Interviewer: How does a small helical protein cover a greasy patch while accommodating the charges around it? That is the problem on this TetR-like C-terminal domain-containing protein from Micromonospora.

The target sequence is: TAWRDYARRHPGRYPAAQRVPDPADPEHVAAGRRALDTVYAILRGYGLTGDAAVDAARLFRSAVHGFITLEAAGGFGLPRGIDRSFDQLVAALDTAYRDWRS

The starting 74-residue minibinder is: SPRQSEENLREFLSLMRPFFTEEQFEEFQAMVREAHDNKDLTMDEKIQLIFNFARKNGLEPELVALTRLFIRAS

Designer: Every structure and outcome we discuss is a computational prediction, with nothing measured. Initially, the binder's fourth helix lies across the target's hydrophobic Ile42, Phe60 and Val90 and reaches its acidic Asp87 and Asp94. The first helix rests by the target's Thr38. Each candidate modifies the running best and is compared with it.

Interviewer: What happens with binder Leu66 to Met?

Designer: It ranks far lower. Leu66, in the fourth helix, nestles against the target's Val39, Ile42 and Phe60, whereas the Met variant cannot be placed reliably. Methionine is also hydrophobic but more flexible, which may be costly in this particular arrangement.

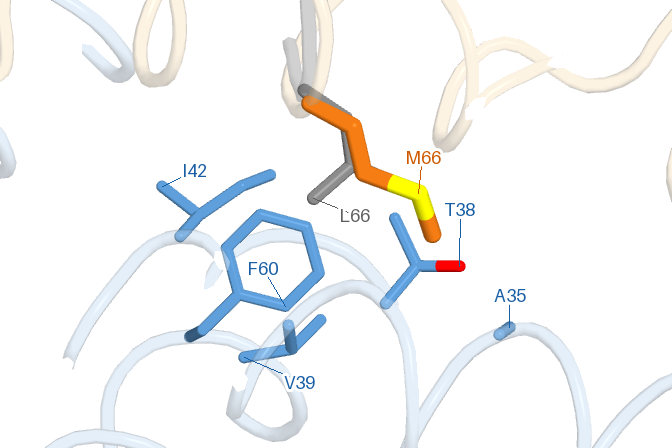
Leu66 to Met is shown near target Val39, Ile42 and Phe60, with the old side chain gray, the new one orange and target residues blue. Each close-up shows one of several predicted models, with close polar atoms joined by dashes; a bond that most other predictions lack is treated as absent in the text.

Interviewer: And Leu69 to Ile, in the same helix?

Designer: That is a large predicted loss. Leu69 sits among the target's Tyr46, Phe60, Val90, Leu93 and Tyr97, and its backbone hydrogen-bonds to that Tyr46. With Ile, no dependable binding mode emerges. Branching nearer the backbone probably gives the wrong shape for this pocket.

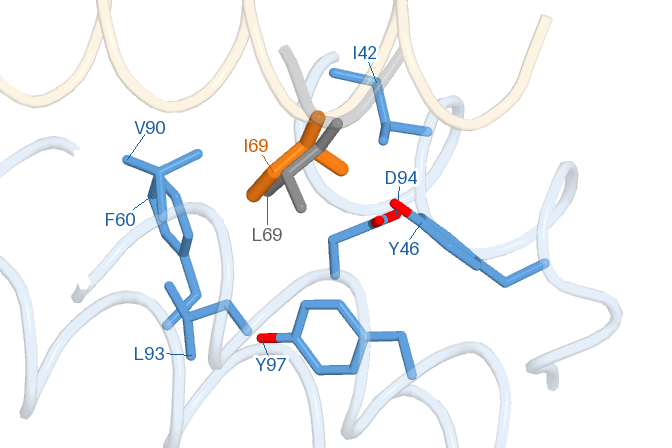
Leu69 to Ile is shown among target Tyr46, Phe60, Val90 and Leu93.

Interviewer: What about Pro18 to His with Phe70 to Ile?

Designer: The pair is predicted to be strongly deleterious. Pro18 in the first helix touches target Arg34, and Phe70 in the fourth covers target Ile42. The variant's placement is uncertain, and neither substitution can be blamed individually.

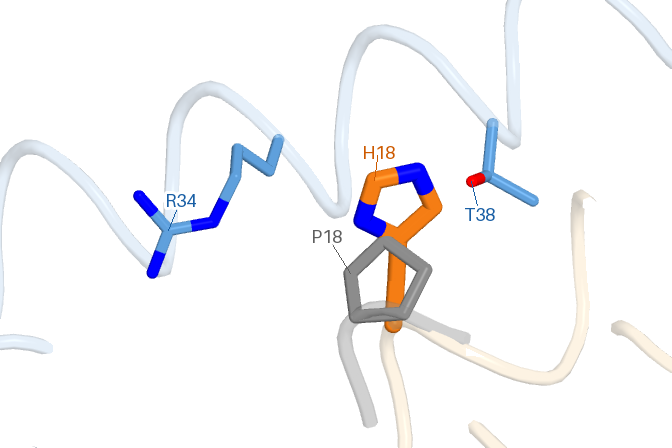
Pro18 to His is overlaid on the earlier pose, beside target Arg34 and Thr38.

Interviewer: How do Arg68 to Pro and Arg72 to Ala fare together?

Designer: They are predicted to bind far worse, with no clear docking position. These fourth-helix arginines form salt bridges to target Asp87 and Asp94, respectively. Both charges disappear, and proline may also distort the helix, since it cannot donate a backbone hydrogen bond.

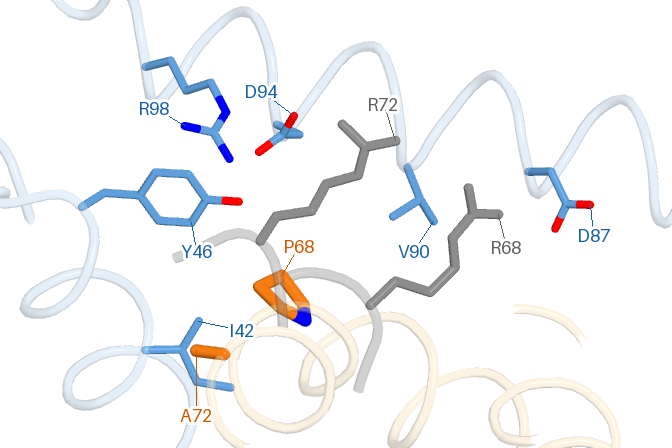
Arg68 to Pro and Arg72 to Ala are overlaid on the earlier pose, near target Asp87 and Asp94.

Interviewer: What of Leu15 to Asn with Pro18 to Gly?

Designer: This candidate ranks higher and becomes the running best. Asn15 still touches target Thr38 but gives up leucine's backbone hydrogen bond there and its contact with target Ala41. Gly18 only grazes target Arg34. The binder shifts, bringing its Glu11 to target Ala41 and Arg44, and its Phe12 onto target Thr38, while its Arg72 loses a salt bridge. Reseating the first helix may explain the gain, though the credit belongs to the pair.

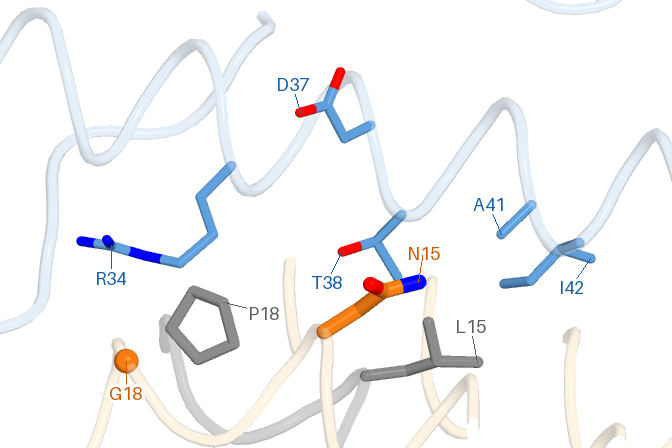
Leu15 to Asn and Pro18 to Gly are shown with target Arg34, Thr38 and Ala41.

Interviewer: What does Phe12 to Ala do?

Designer: It is predicted to be harmful. The ring extends from the first helix onto target Thr38 and Ile42, which alanine hardly reaches. This spot seems to need hydrophobic bulk.

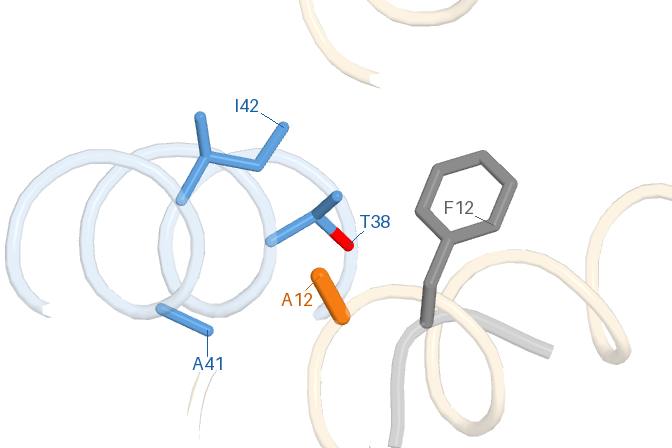
Phe12 to Ala is shown opposite target Thr38, Ala41 and Ile42.

Interviewer: And Arg72 to Val?

Designer: That is predicted to be neutral, so Arg stays. Valine loses contact with target Val90 and Ala91 but still meets target Asp94 and keeps the backbone hydrogen bond to target Arg98. The positive charge appears dispensable here.

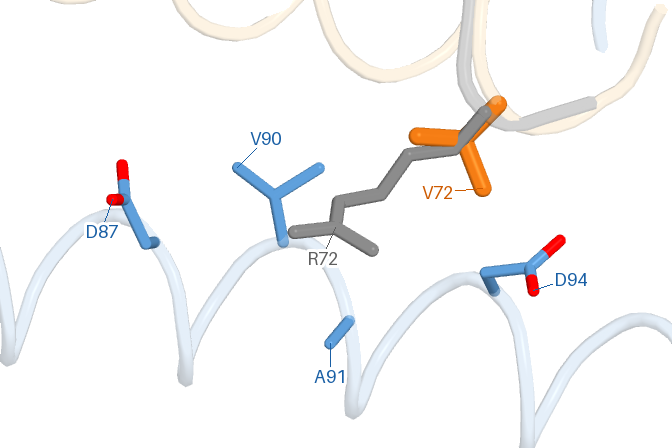
Arg72 to Val is shown beside target Val90, Ala91 and Asp94.

Interviewer: How about Asn15 to Leu with Glu45 to Gln?

Designer: The candidate ranks far lower. Leu15 recovers its original contacts with target Thr38 and Ala41, but the binder shifts and its Glu11 and Phe12 lose the contacts they had gained. Binder position 45, in the third helix, has no lasting target contact either way, so Leu15 is the likelier cause, though it is not isolated.

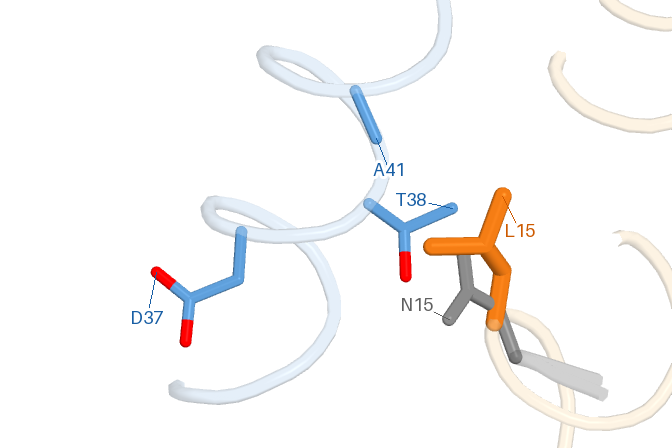
Asn15 to Leu is shown with target Asp37, Thr38 and Ala41.

Interviewer: What comes of Ala73 to Asp?

Designer: A large predicted loss. Ala73, near the end of the fourth helix, rests on target Tyr46, and the Asp variant has no trustworthy placement. Pressing a carboxylate against that ring would probably strip away water without supplying a compensating charge.

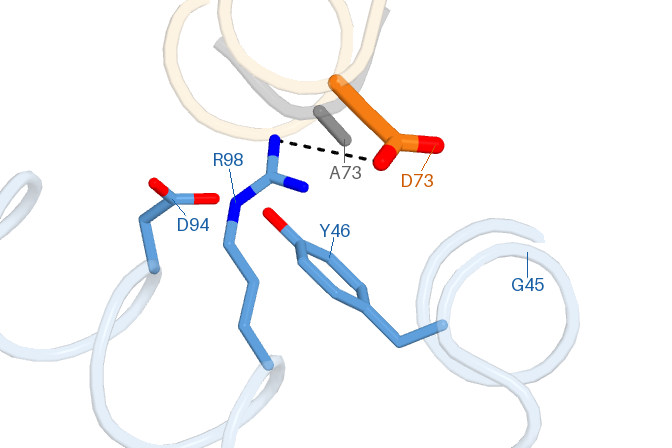
Ala73 to Asp is shown near target Gly45, Tyr46 and Asp94.

Interviewer: And Asn15 to Ala?

Designer: It is predicted to bind far worse. Asn15 lies against target Thr38, while alanine leaves the binding mode unresolved. Simply being smaller than leucine is apparently insufficient; asparagine's shape or polarity may matter, although the contacts do not show how.

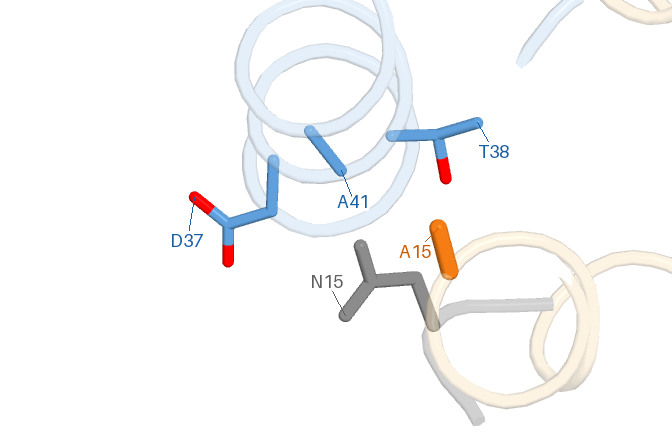
Asn15 to Ala is shown beside target Asp37, Thr38 and Ala41.

Interviewer: Where does Phe19 to Trp rank?

Designer: It ranks lower. At the end of the first helix, Phe19 lies along target Ala31, Arg34 and Ala35. Tryptophan merely brushes that Ala35, suggesting the larger ring cannot settle into the same space.

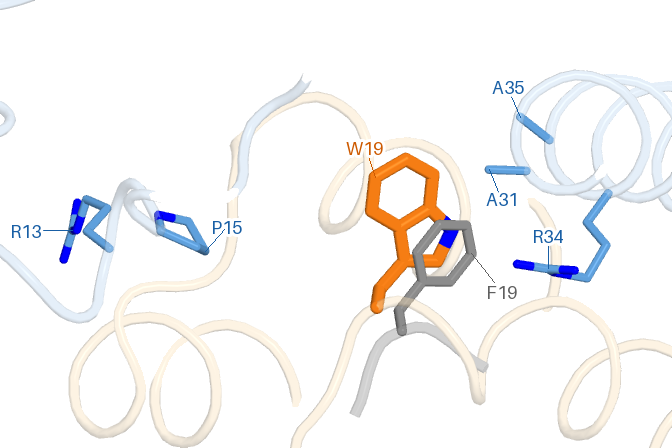
Phe19 to Trp is shown with target Ala31, Arg34 and Ala35.

Interviewer: What about Phe51 to Lys?

Designer: It is predicted to be beneficial and is carried forward. This third-helix position trades a contact with target Trp3 for a salt bridge to target Asp87, and binder Arg72 regains its bridge to target Asp94. A long cationic side chain plausibly suits this acidic rim better than a ring does.

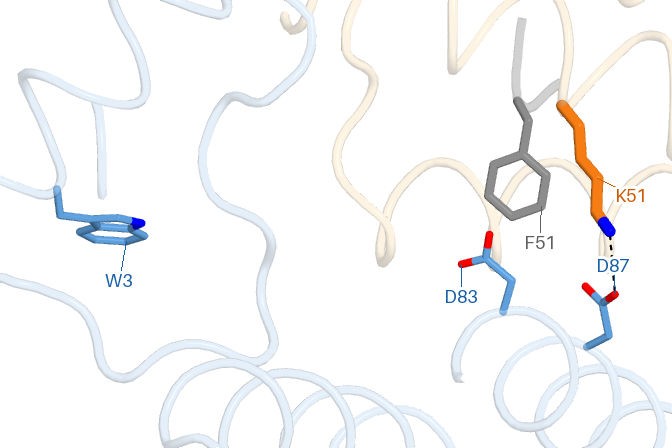
Phe51 to Lys is shown near target Trp3, Asp83 and Asp87.

Interviewer: How do Glu60 to Gln and Glu62 to Val fare?

Designer: They rank about level and are not adopted. The binder shifts, and its loop residue 60 leaves target Arg13 and Tyr14 to hydrogen-bond with the backbone of target Arg19. In the fourth helix, Val62 keeps target Val64 and exchanges target Ala16 and Ile68 for Phe60. These trades may simply balance.

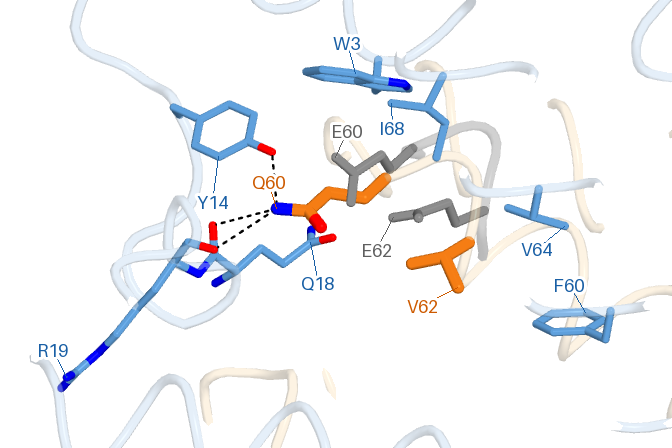
Glu60 to Gln and Glu62 to Val are shown with target Tyr14, Arg19, Phe60 and Val64.

Interviewer: And Thr21 to Val with Leu69 to Met?

Designer: Together they are predicted to be deleterious. Loop residue 21 loses a faint contact with target Pro11. Met69 keeps leucine's neighbours and adds target Ile42, Tyr46 and Tyr97, so the contacts do not readily explain the loss. Methionine may fit less snugly, but either substitution could be responsible.

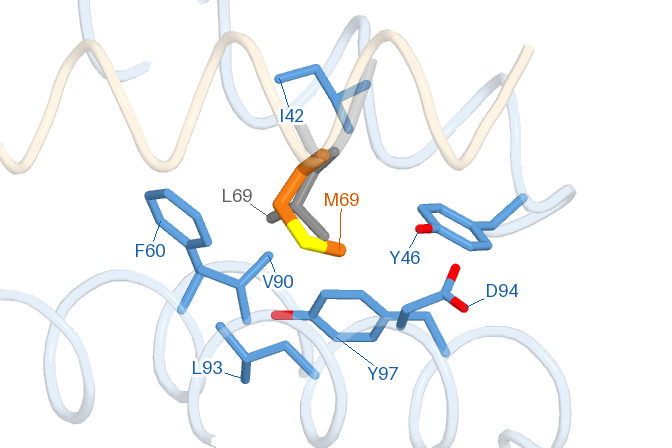
Leu69 to Met is shown among target Ile42, Tyr46, Phe60 and Tyr97.

Interviewer: What does Leu66 to Met do on the present running best?

Designer: It brings a predicted gain and is kept. Met66 retains target Thr38, Val39, Ile42 and Phe60 and extends to target Ala35, while binder Leu69 regains its backbone hydrogen bond to target Tyr46. The same substitution ranks far lower in the starting design. Presumably the intervening substitutions position the binder so that the longer side chain fits.

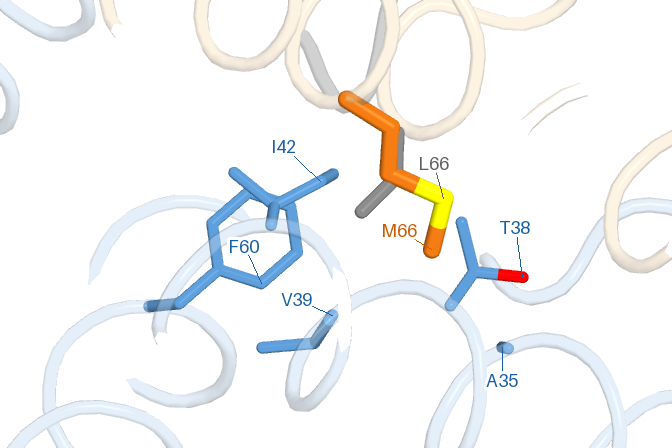
Leu66 to Met is shown with target Ala35, Thr38, Val39, Ile42 and Phe60.

Interviewer: What about Pro2 to Glu?

Designer: It is predicted to be harmless, but is not retained. Neither residue, at the start of the first helix, makes lasting contact with the target.

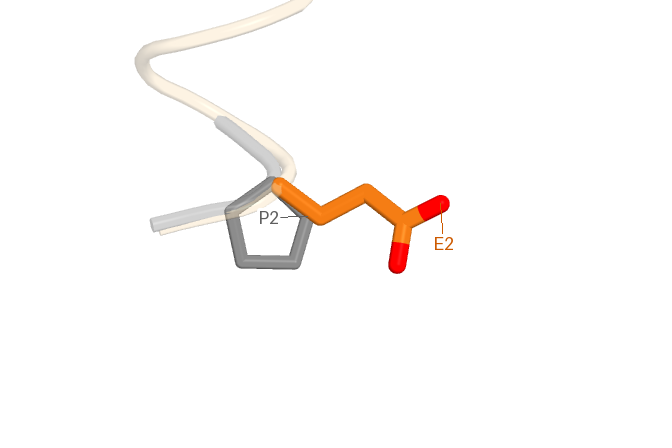
Pro2 to Glu is shown with no target residue near enough to draw.

Interviewer: And Phe12 to Leu with Arg72 to Tyr?

Designer: The rank is essentially unchanged, and the running best stands. Leu12 keeps target Ile42 but loses target Thr38. Tyr72 gives up the salt bridge while still touching target Asp94, and the backbone hydrogen bond to target Arg98 survives. Leucine may supply enough of the bulk that alanine lacks at position 12.

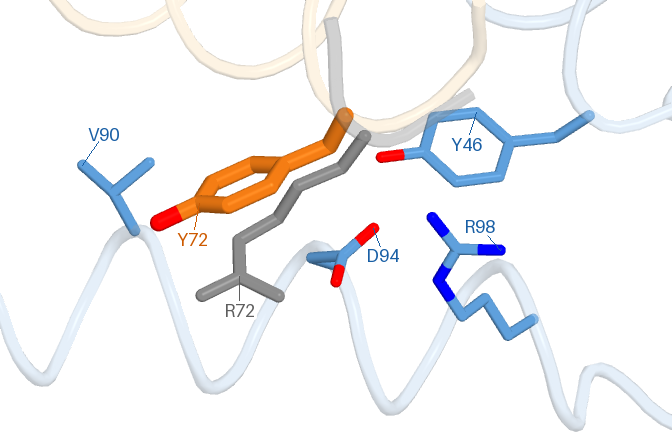
Arg72 to Tyr is shown near target Tyr46, Asp94 and Arg98.

Interviewer: How about Phe20 to Asp with Phe70 to Tyr?

Designer: The pair is predicted to be neutral and is left behind. Loop residue 20, previously without a steady partner, gains a salt bridge to target Arg13, and Tyr70 covers target Ile42 as Phe does. Binder Glu11, Asn15 and Phe19 lose some packing, which may offset the new bridge.

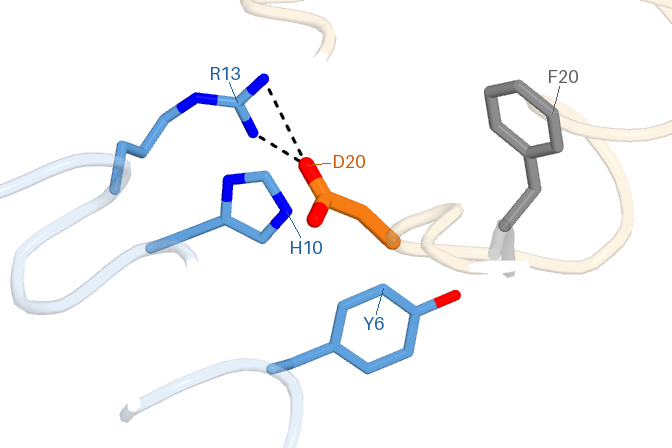
Phe20 to Asp is shown near target Tyr6, His10 and Arg13, with the old binder overlaid on the new pose.

Interviewer: What happens with Glu11 to Asp?

Designer: It ranks about the same, so Glu remains. Glu11 touches target Ala41 and pairs with target Arg44, which the shorter Asp scarcely reaches. That salt bridge therefore seems to contribute little by itself.

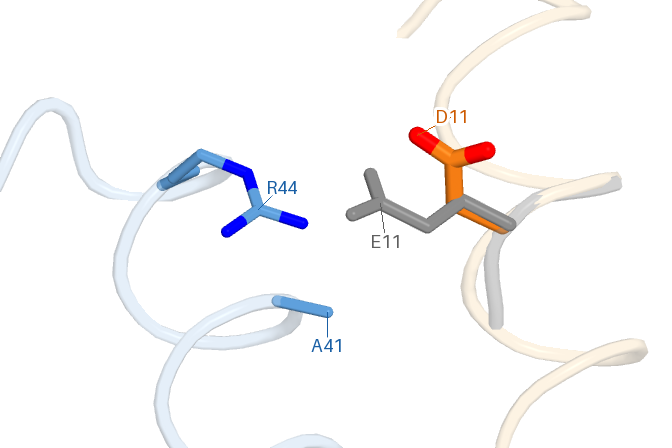
Glu11 to Asp is shown beside target Ala41 and Arg44.

Interviewer: Which design is best overall?

Designer: The one carrying Leu15 to Asn, Pro18 to Gly, Phe51 to Lys and Leu66 to Met. It ranks far higher than the start, and its interface is confidently predicted.

Its sequence is: SPRQSEENLREFLSNMRGFFTEEQFEEFQAMVREAHDNKDLTMDEKIQLIKNFARKNGLEPELVAMTRLFIRAS

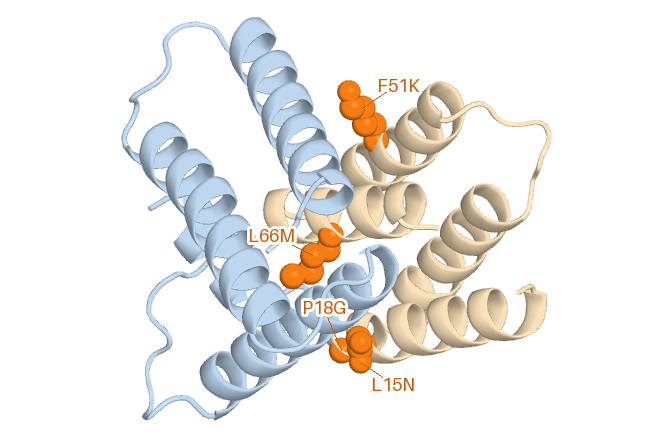
The final complex shows the target in pale blue and the binder in pale orange, with side chains that differ from the start as orange spheres.

Interviewer: So what does this target want from a binder?

Designer: The predictions favor a fourth helix with well-fitted hydrophobic side chains: Leu69 in the pocket around target Tyr46 and Phe60, an aromatic ring at 70, and small, uncharged Ala73. Met66 is favored with Asn15, Gly18 and Lys51 present. On the first helix, they favor Asn15 alongside Gly18, a sizeable hydrophobic residue at 12, and Phe19. Lys51 and Arg68 supply positive charge toward target Asp87, while binder positions 2, 11 and 72 tolerate some change.

The predictions argue against Ile at binder position 69, Asp at 73, Ala at 12 or 15, and Trp at 19. Pro68, Met69, Ile70 and a return to Leu15 also look unfavorable, though that evidence comes only from paired substitutions.